# Learning binder design against Nigrin b

The target is Nigrin b from Actinomycetes, or possibly one domain of it: MSNGGANQQWDFRSTGSGWVQLINRNSGRCLDVASGSIADGADIIQYTCGTGGNQRWQWLPTGGYYQLKARHSGGCLTLAADAVDLEQATCATGATTRQWSRA

The starting design is a 74-residue minibinder: QVYRLPPPVTVERDGRGRERLRFAPDNPRSSLEISSLSRRQRRAILWMLYIFLAMAEDDPEFARAIREAIRAVQ

Folding the sequences together gives this model.
């Protein structure tokens, strides 16, 4: 059964200042923007963990939502337009509406 | 007092039980009908959802929303 085993599980490792690496529990490799590209459409891959900003991620609050931002580019983890791949893309601008509620 | 932002993904249901994923803020075109997703689309979406889940480790409300989305897509 393939339903969320270790190959789909990720751990995070703090790298300071709110940035983390995301490490696949099965492969030991890090979530990575391919080749350190800053371009929209750049592939999201697993790659040997290193020190580059293209393997550093943080939550980005955006108009009442969160997006996952890459340090090197300031771009976000995104579904490609056809939703069959993950890619880096310019982060969405949030609505200015009051989407938040106080707990 | 605690301020909480909405989770990065939610599952919405209509009166006929059809489920949709909503990713983007306040944009109806950002939601995807779950029953219409192809196998390739499900794989990509699950990859993103598991990444989100890892980032939500310390937030039970976020983690619950993400797990509901994972269940609905699987």

The binder's first helix lies across a hydrophobic surface formed by the target's Trp10, Leu22, Leu31, Trp59, Leu68, Leu77, Leu79 and Leu86. The start of this helix meets target residues Asp82 to Asp85, while a loop near the binder's N-terminus runs past the target's Gly64, Tyr65 and Tyr66.

All structures and binding outcomes here come from computer prediction, and none is measured. Each variant makes its replacements in the binder, beginning from the best design so far.

## 1. Pro25→Leu and Arg40→Tyr

Pro25, in a binder loop, rests on the target's Tyr65, and Arg40, in the first helix, lies against its Val84. Which binds more strongly, the starting design or a variant with leucine and tyrosine here?

Neither: they look equivalent in the prediction. Leu25 touches target Gln67 instead, and Tyr40 keeps the Val84 contact, suggesting some freedom at these positions. The starting design stays.

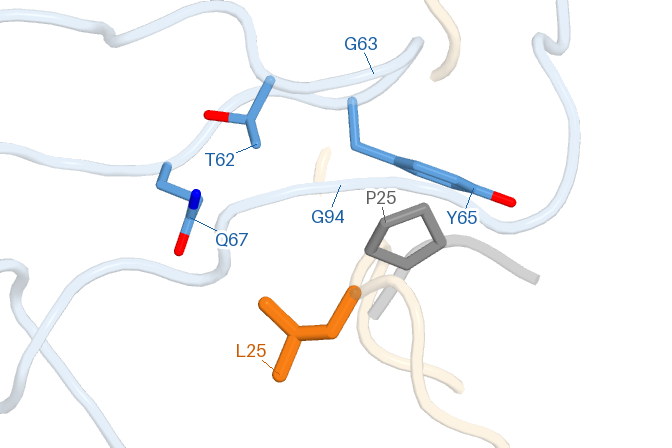
Pro25→Leu near target Tyr65 and Gln67, with the old side chain gray, the new one orange and target residues blue. Each close-up shows one of several predicted models, with close polar atoms joined by dashes; some don't hold up in repeat predictions, and the text doesn't count them.

## 2. Tyr3→Thr

The binder's Tyr3 leans on the target's Arg102. Should we expect a small threonine to leave binding intact, or change it?

Predicted binding stays intact. Thr3 finds no lasting partner, while binder Arg29 picks up target Ala81. The tyrosine seems dispensable, but the replacement brings no advantage and is not kept.

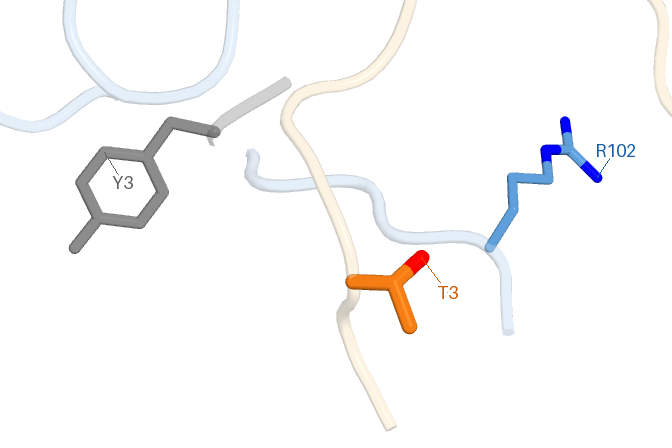
Tyr3→Thr beside target Arg102, with the old binder overlaid on the new pose.

## 3. Val2→Ile

Val2, near the binder's tip, only grazes the target's Ala103. How does a variant with the larger isoleucine compare in affinity?

Its predicted affinity closely matches that of the best design so far. The binder shifts and Ile2 makes no consistent contact, so the extra carbon probably has nothing to grip. Valine stays.

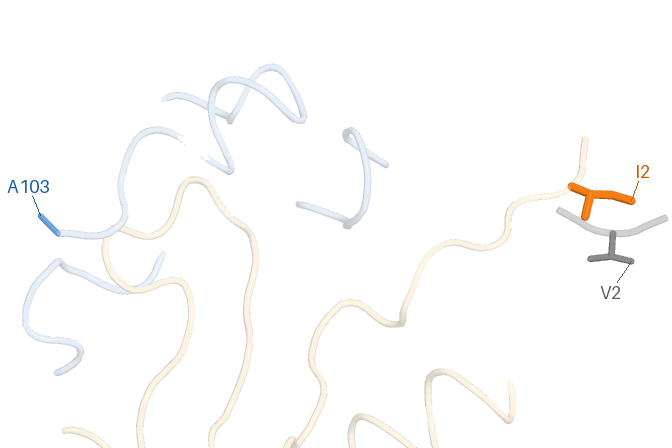
Val2→Ile beside target Ala103.

## 4. Gln41→Phe and Glu57→Phe

Gln41, in the binder's first helix, hydrogen-bonds to the backbone of target Asp82 and touches Ala83. Glu57, in a loop beyond that helix, meets target Phe12. What does phenylalanine at both positions do to binding?

Decline, and the predicted drop is large. The variant cannot be placed reliably on the target, so its contacts are unknown. Phenylalanine cannot supply glutamine's side-chain hydrogen bond, but either replacement could be responsible. Both are dropped.

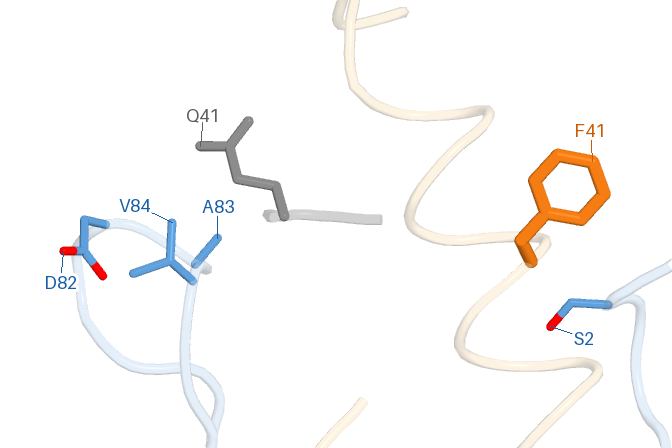
Gln41→Phe near target Asp82, Ala83 and Val84, with the variant overlaid on the earlier design's pose.

## 5. Gln41→Arg and Ile51→Thr

Gln41 bonds to the target's Asp82 backbone, while Ile51, farther along the helix, nestles against its Trp10, Leu31 and Leu77. With arginine and threonine in their places, does binding drop?

Yes, predicted binding drops. Arg41 touches target Leu79 and bonds to the backbone of Ala80 and Ala81 instead. Thr51 keeps Trp10 and Leu31 but loses Leu77. A hydroxyl may suit this oily patch poorly, though the two effects cannot be separated. Neither replacement is kept.

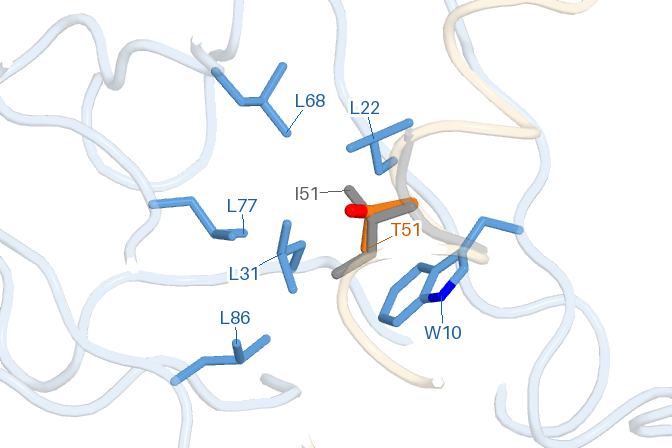
Ile51→Thr among target Trp10, Leu31 and Leu77.

## 6. Tyr3→Thr and Tyr50→Arg

Binder Tyr3 touches target Arg102, and Tyr50, in the first helix, lies against target Gly4 and Gln8. Which binds more strongly, this double variant or the best design so far?

The prediction puts them about level. The binder moves, Thr3 again lacks a partner, and Arg50 retains Gln8. Since Tyr3→Thr alone changes little, arginine seems acceptable at position 50, perhaps because its polar end suits a glutamine neighbour. The starting design stays.

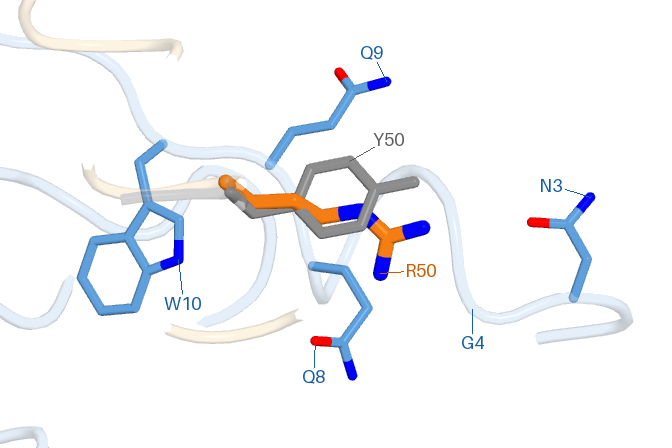
Tyr50→Arg near target Gly4 and Gln8.

## 7. Trp47→Phe

Trp47 spreads from the binder's first helix across the target's Trp10, Leu31, Ile44, Ile45 and Leu86. Will the smaller phenylalanine leave binding intact, or change it?

It leaves predicted binding intact. Phe47 keeps Trp10, Leu31 and Leu86 but gives up the target isoleucines, while binder Arg22 gains a hydrogen bond to target Tyr65. Tryptophan's full reach appears unnecessary, but with no gain the replacement is set aside.

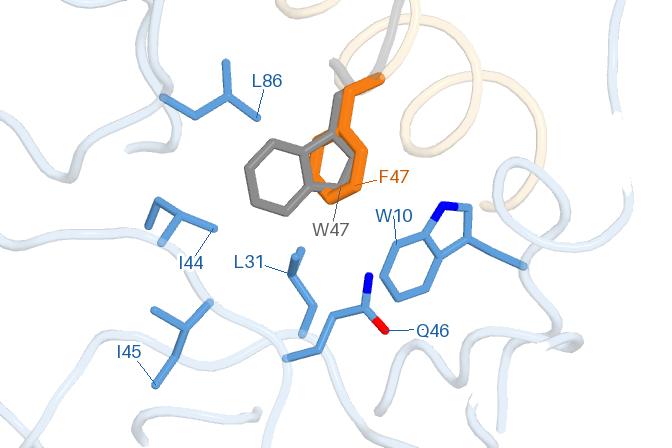
Trp47→Phe among target Trp10, Leu31, Ile44, Ile45 and Leu86.

## 8. Leu5→Lys and Ala44→Gln

The binder's Leu5 rests on target Gly64 and Tyr66, and its helical Ala44 sits against target Val84 and Asp85. How does affinity fare with long polar side chains at both?

The variant is predicted to fall short of the best design so far. The binder shifts, Lys5 only brushes Tyr66, and Gln44 touches Val84 and bonds to its backbone but loses Asp85. A charge at 5 or extra bulk at 44 could be the cause. Both are discarded.

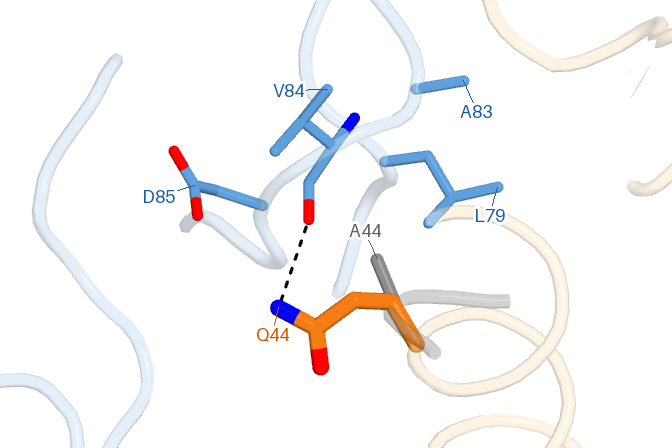
Ala44→Gln beside target Val84 and Asp85.

## 9. Ile45→Gln and Ile51→Phe

In the binder's first helix, Ile45 meets target Leu79, and Ile51 meets target Trp10, Leu31 and Leu77. What verdict describes binding when the first turns polar and the second aromatic?

Decline: the prediction is far worse and yields no trustworthy bound arrangement. Glutamine may be a poor partner for Leu79, or the ring may crowd the space at 51. Neither is carried forward.

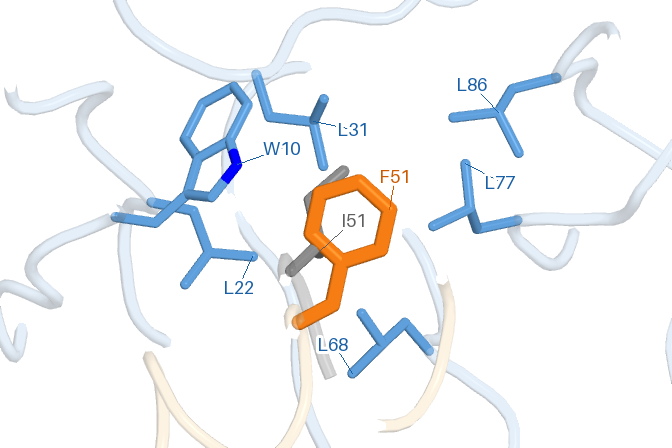
Ile51→Phe among target Trp10, Leu31 and Leu77.

## 10. Leu5→Ala and Met55→Leu

Binder Leu5 touches target Gly64 and Tyr66. Met55, late in the first helix, contacts target Val20, Leu22, Gln58, Trp59 and Leu68, with a backbone hydrogen bond to Trp59. Does binding drop with alanine at 5 and leucine at 55?

No, predicted binding climbs sharply. Ala5 keeps Tyr66, and Leu55 keeps Leu22, Trp59 and Leu68. The binder repositions, bringing its Pro25 against target Gln67 and Ala92 and taking its Ile51 away from Leu77. More compact side chains may let it seat better, although neither replacement can be credited alone. This becomes the best design so far.

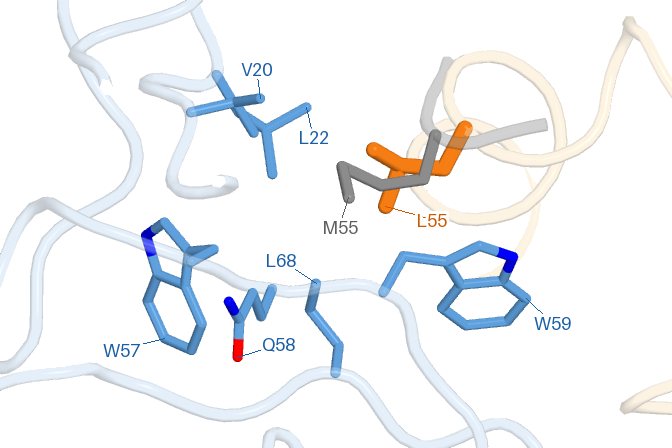
Met55→Leu among target Leu22, Trp59 and Leu68.

## 11. Tyr50→Leu

The binder's Tyr50 now lies against target Gln8. Which binds more strongly, the tyrosine version or a leucine variant?

The tyrosine version, by a wide predicted margin, so it stays. Leu50 still touches Gln8, and binder Ile51 even regains target Leu77, so the contacts do not explain the loss. Since arginine is tolerated in variant 6, this position may favor a long side chain with a polar end.

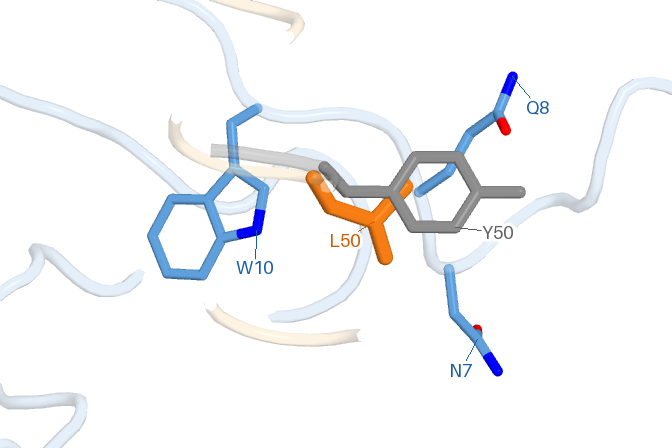
Tyr50→Leu beside target Gln8 and Trp10.

## 12. Ala5→Val and Trp47→Tyr

Binder Ala5 touches target Tyr66, and Trp47 covers target Trp10, Leu31, Ile44, Ile45 and Leu86. Should valine and tyrosine here preserve binding, or change it?

They change predicted binding greatly for the worse. Val5 adds target Tyr65 and Trp100. Tyr47 keeps only Trp10 and Leu86 but hydrogen-bonds to target Gln46. Its hydroxyl may be unwelcome where phenylalanine is tolerated, or the valine may disturb the loop. Both are left behind.

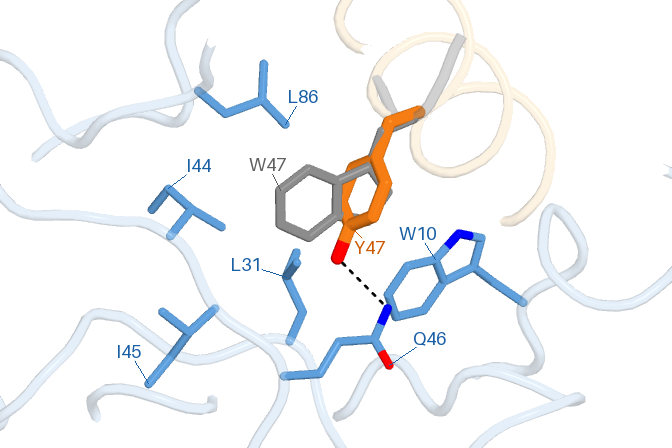
Trp47→Tyr near target Trp10, Gln46 and Leu86.

## 13. Trp47→Arg

The binder's Trp47 faces nonpolar target side chains, including Trp10, Leu31 and Leu86. How does a variant with arginine here compare in affinity?

Its predicted affinity falls short. The binder shifts, and Arg47 holds on to Leu86 alone. A charged group is probably costly on this hydrophobic surface, and the replacement is not adopted.

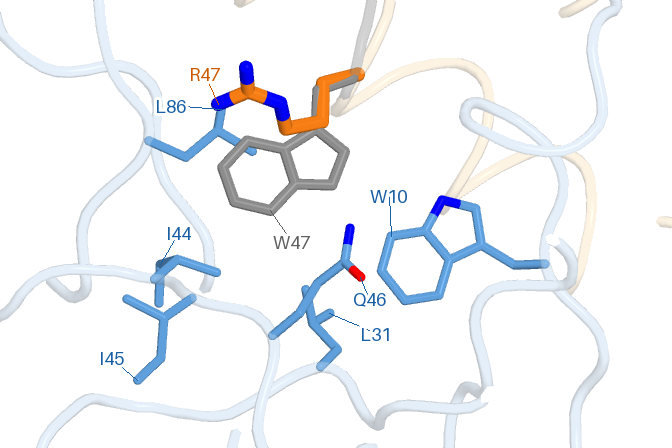
Trp47→Arg near target Trp10, Leu31 and Leu86.

## 14. Val2→His and Pro6→Met

Binder Val2 now has no regular partner, and Pro6 rests on target Tyr65. What follows from histidine and methionine in this loop?

Decline, according to the prediction. His2 skims target Trp100, Ser101 and Arg102. Met6 touches Tyr65 and Arg98 and forms a backbone-to-backbone hydrogen bond with target Gly64. The added contacts do not explain the drop, though losing proline's stiffness might. Neither replacement stays.

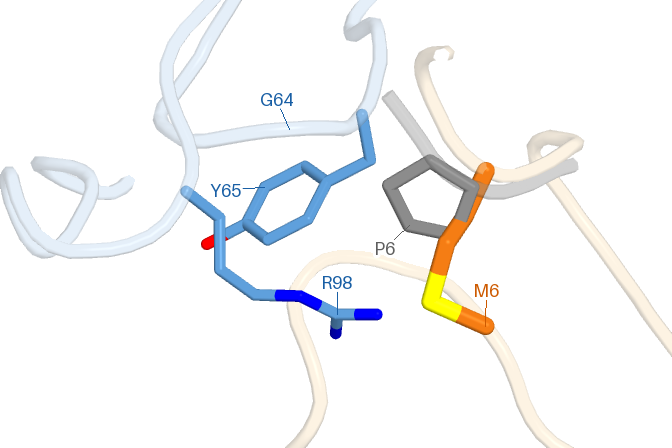
Pro6→Met near target Gly64, Tyr65 and Arg98.

## 15. Trp47→Met

Binder Trp47 still spans target Trp10, Leu31, Ile44, Ile45 and Leu86. Does binding drop when methionine takes the place of its rings?

No, predicted binding rises, although Met47 touches only Trp10 and Leu86. A flexible, nonpolar chain may fit here more comfortably than a rigid ring, without bringing the polarity of tyrosine or arginine. Met47 joins Ala5 and Leu55 in the best design so far.

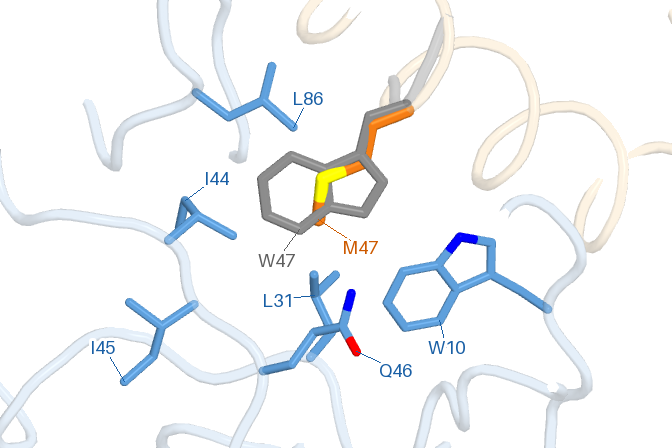
Trp47→Met near target Trp10 and Leu86.

## 16. Met48→Leu

Next along the binder's helix, Met48 reaches target Leu77, Leu79 and Leu86. Which binds more strongly, methionine or leucine at this position?

Methionine is predicted to bind more strongly and is retained. Leu48 keeps Leu77 and Leu86 but misses Leu79, and binder Tyr50 loses a hydrogen bond to target Gln8. The longer, unbranched chain probably spans this leucine cluster better.

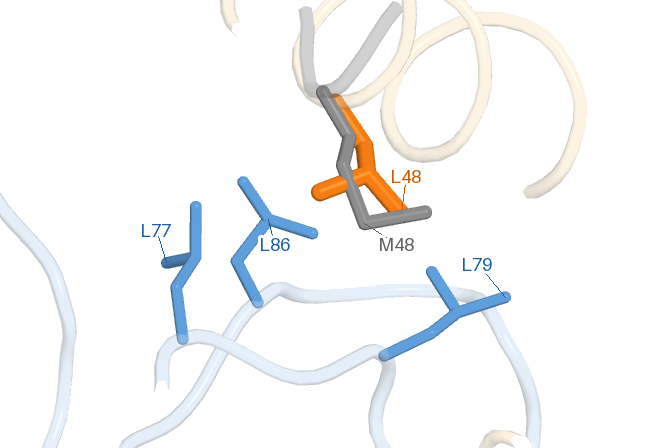
Met48→Leu among target Leu77, Leu79 and Leu86.

## 17. Ile51→Leu and Phe52→Leu

The binder's Ile51 sits against target Trp10 and Leu31, and Phe52 against target Trp59. Will leucine at both positions leave binding intact, or change it?

Predicted binding becomes much worse. The leucines keep those partners, and Leu51 adds target Leu22, but the binder moves and its Pro25 leaves target Gln67 and Ala92. Isoleucine's branching or phenylalanine's ring may help set how the helix sits. Both original residues remain.

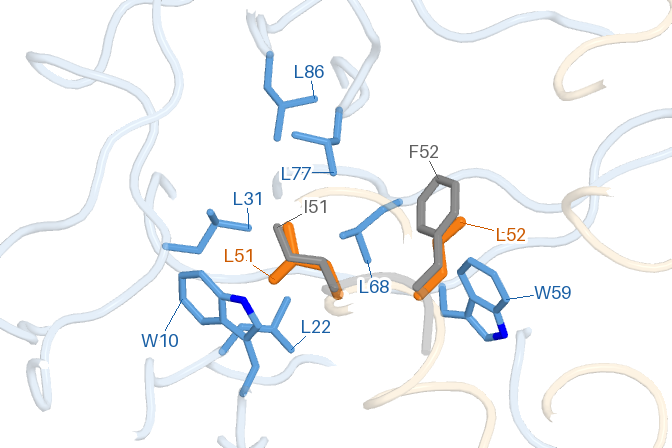
Ile51→Leu and Phe52→Leu near target Trp10, Leu22, Leu31 and Trp59.

## 18. Ala5→Tyr

Binder Ala5 touches only target Tyr66. How does affinity compare with a much larger tyrosine in its place?

The predicted affinities match closely. Tyr5 adds target Pro61 and Gly64, while binder Met48 loses Leu77 and binder Tyr50 loses its hydrogen bond to Gln8. Gains and losses may cancel, and position 5 appears to have room for a ring. Alanine stays.

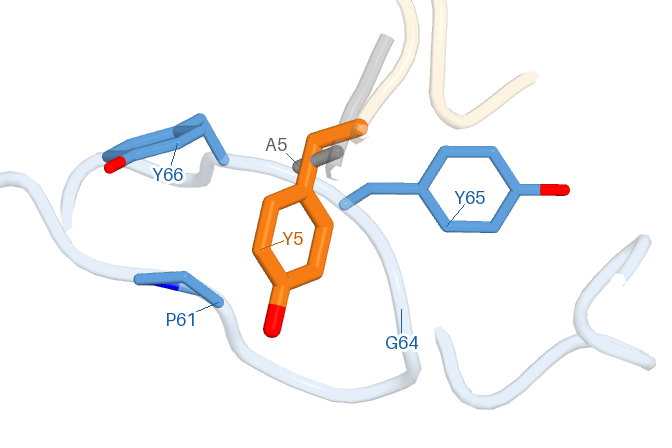
Ala5→Tyr near target Pro61, Gly64 and Tyr66.

## 19. Ala5→Tyr and Arg39→Glu

Binder Ala5 meets target Tyr66, while Arg39, early in the first helix, has no stable target contact. What verdict describes binding with tyrosine at 5 and the charge reversed at 39?

Decline, in the prediction. The binder shifts, Tyr5 has the same partners as in variant 18, and Glu39 makes no steady contact. Because Ala5→Tyr alone changes little, the evidence points to Arg39→Glu. Contacts do not explain this, but longer-range repulsion from the target's Asp82 and Asp85 might. The variant is not kept.

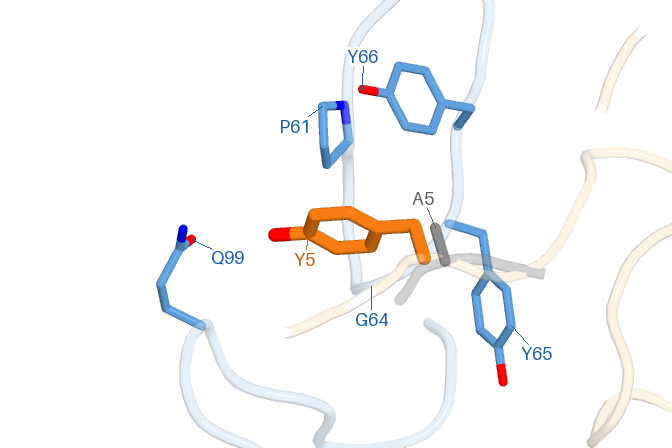
Ala5→Tyr near target Pro61, Gly64, Tyr65 and Tyr66.

## What this target wants from a binder

The best design overall is variant 15: QVYRAPPPVTVERDGRGRERLRFAPDNPRSSLEISSLSRRQRRAILMMLYIFLALAEDDPEFARAIREAIRAVQ

It carries Leu5→Ala, Trp47→Met and Met55→Leu, and is predicted to bind far better than the start, with a confidently modelled interface.

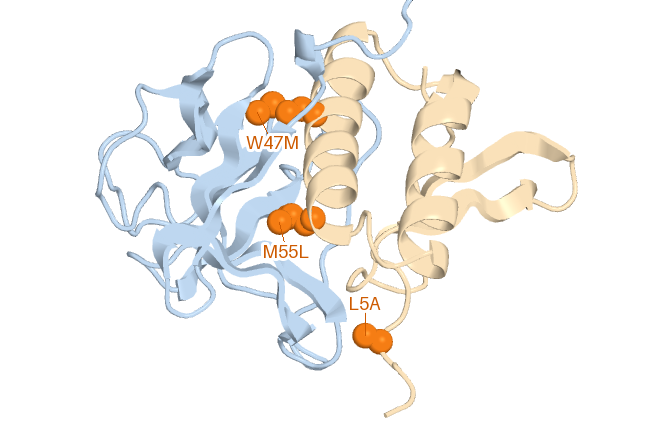
The final complex, with the target pale blue, the binder pale orange and the side chains that differ from the start as orange spheres.

The predictions favor a helix with a closely fitted nonpolar face. Binder Met47 meets the target's Trp10 and Leu86, and Met48 spans its Leu77, Leu79 and Leu86; methionine fares best of the residues tried at each. Binder Ile45 covers target Leu79, Ile51 sits on Trp10 and Leu31, Phe52 on Trp59, and Leu55 on Leu22, Trp59 and Leu68. The evidence for these four comes only from paired replacements.

At the edges, the predictions favor polar-ended side chains: binder Tyr50 hydrogen-bonds to target Gln8, and Gln41 to the Asp82 backbone. The final model also has salt bridges from binder Arg40 to target Asp85 and from binder Glu33 to target Arg102, though neither is tested alone. Among the binder's loops, Pro6 and Pro25 rest on target Tyr65, and position 5 accepts alanine or tyrosine against Tyr66.

The predictions argue against arginine at 47, leucine at 48 or 50, and probably glutamate at 39. More tentatively, they discourage polar groups on the nonpolar face and replacing Gln41 or Ile51. Throughout, they appear to favor a side chain that fits over one that simply touches more of the target.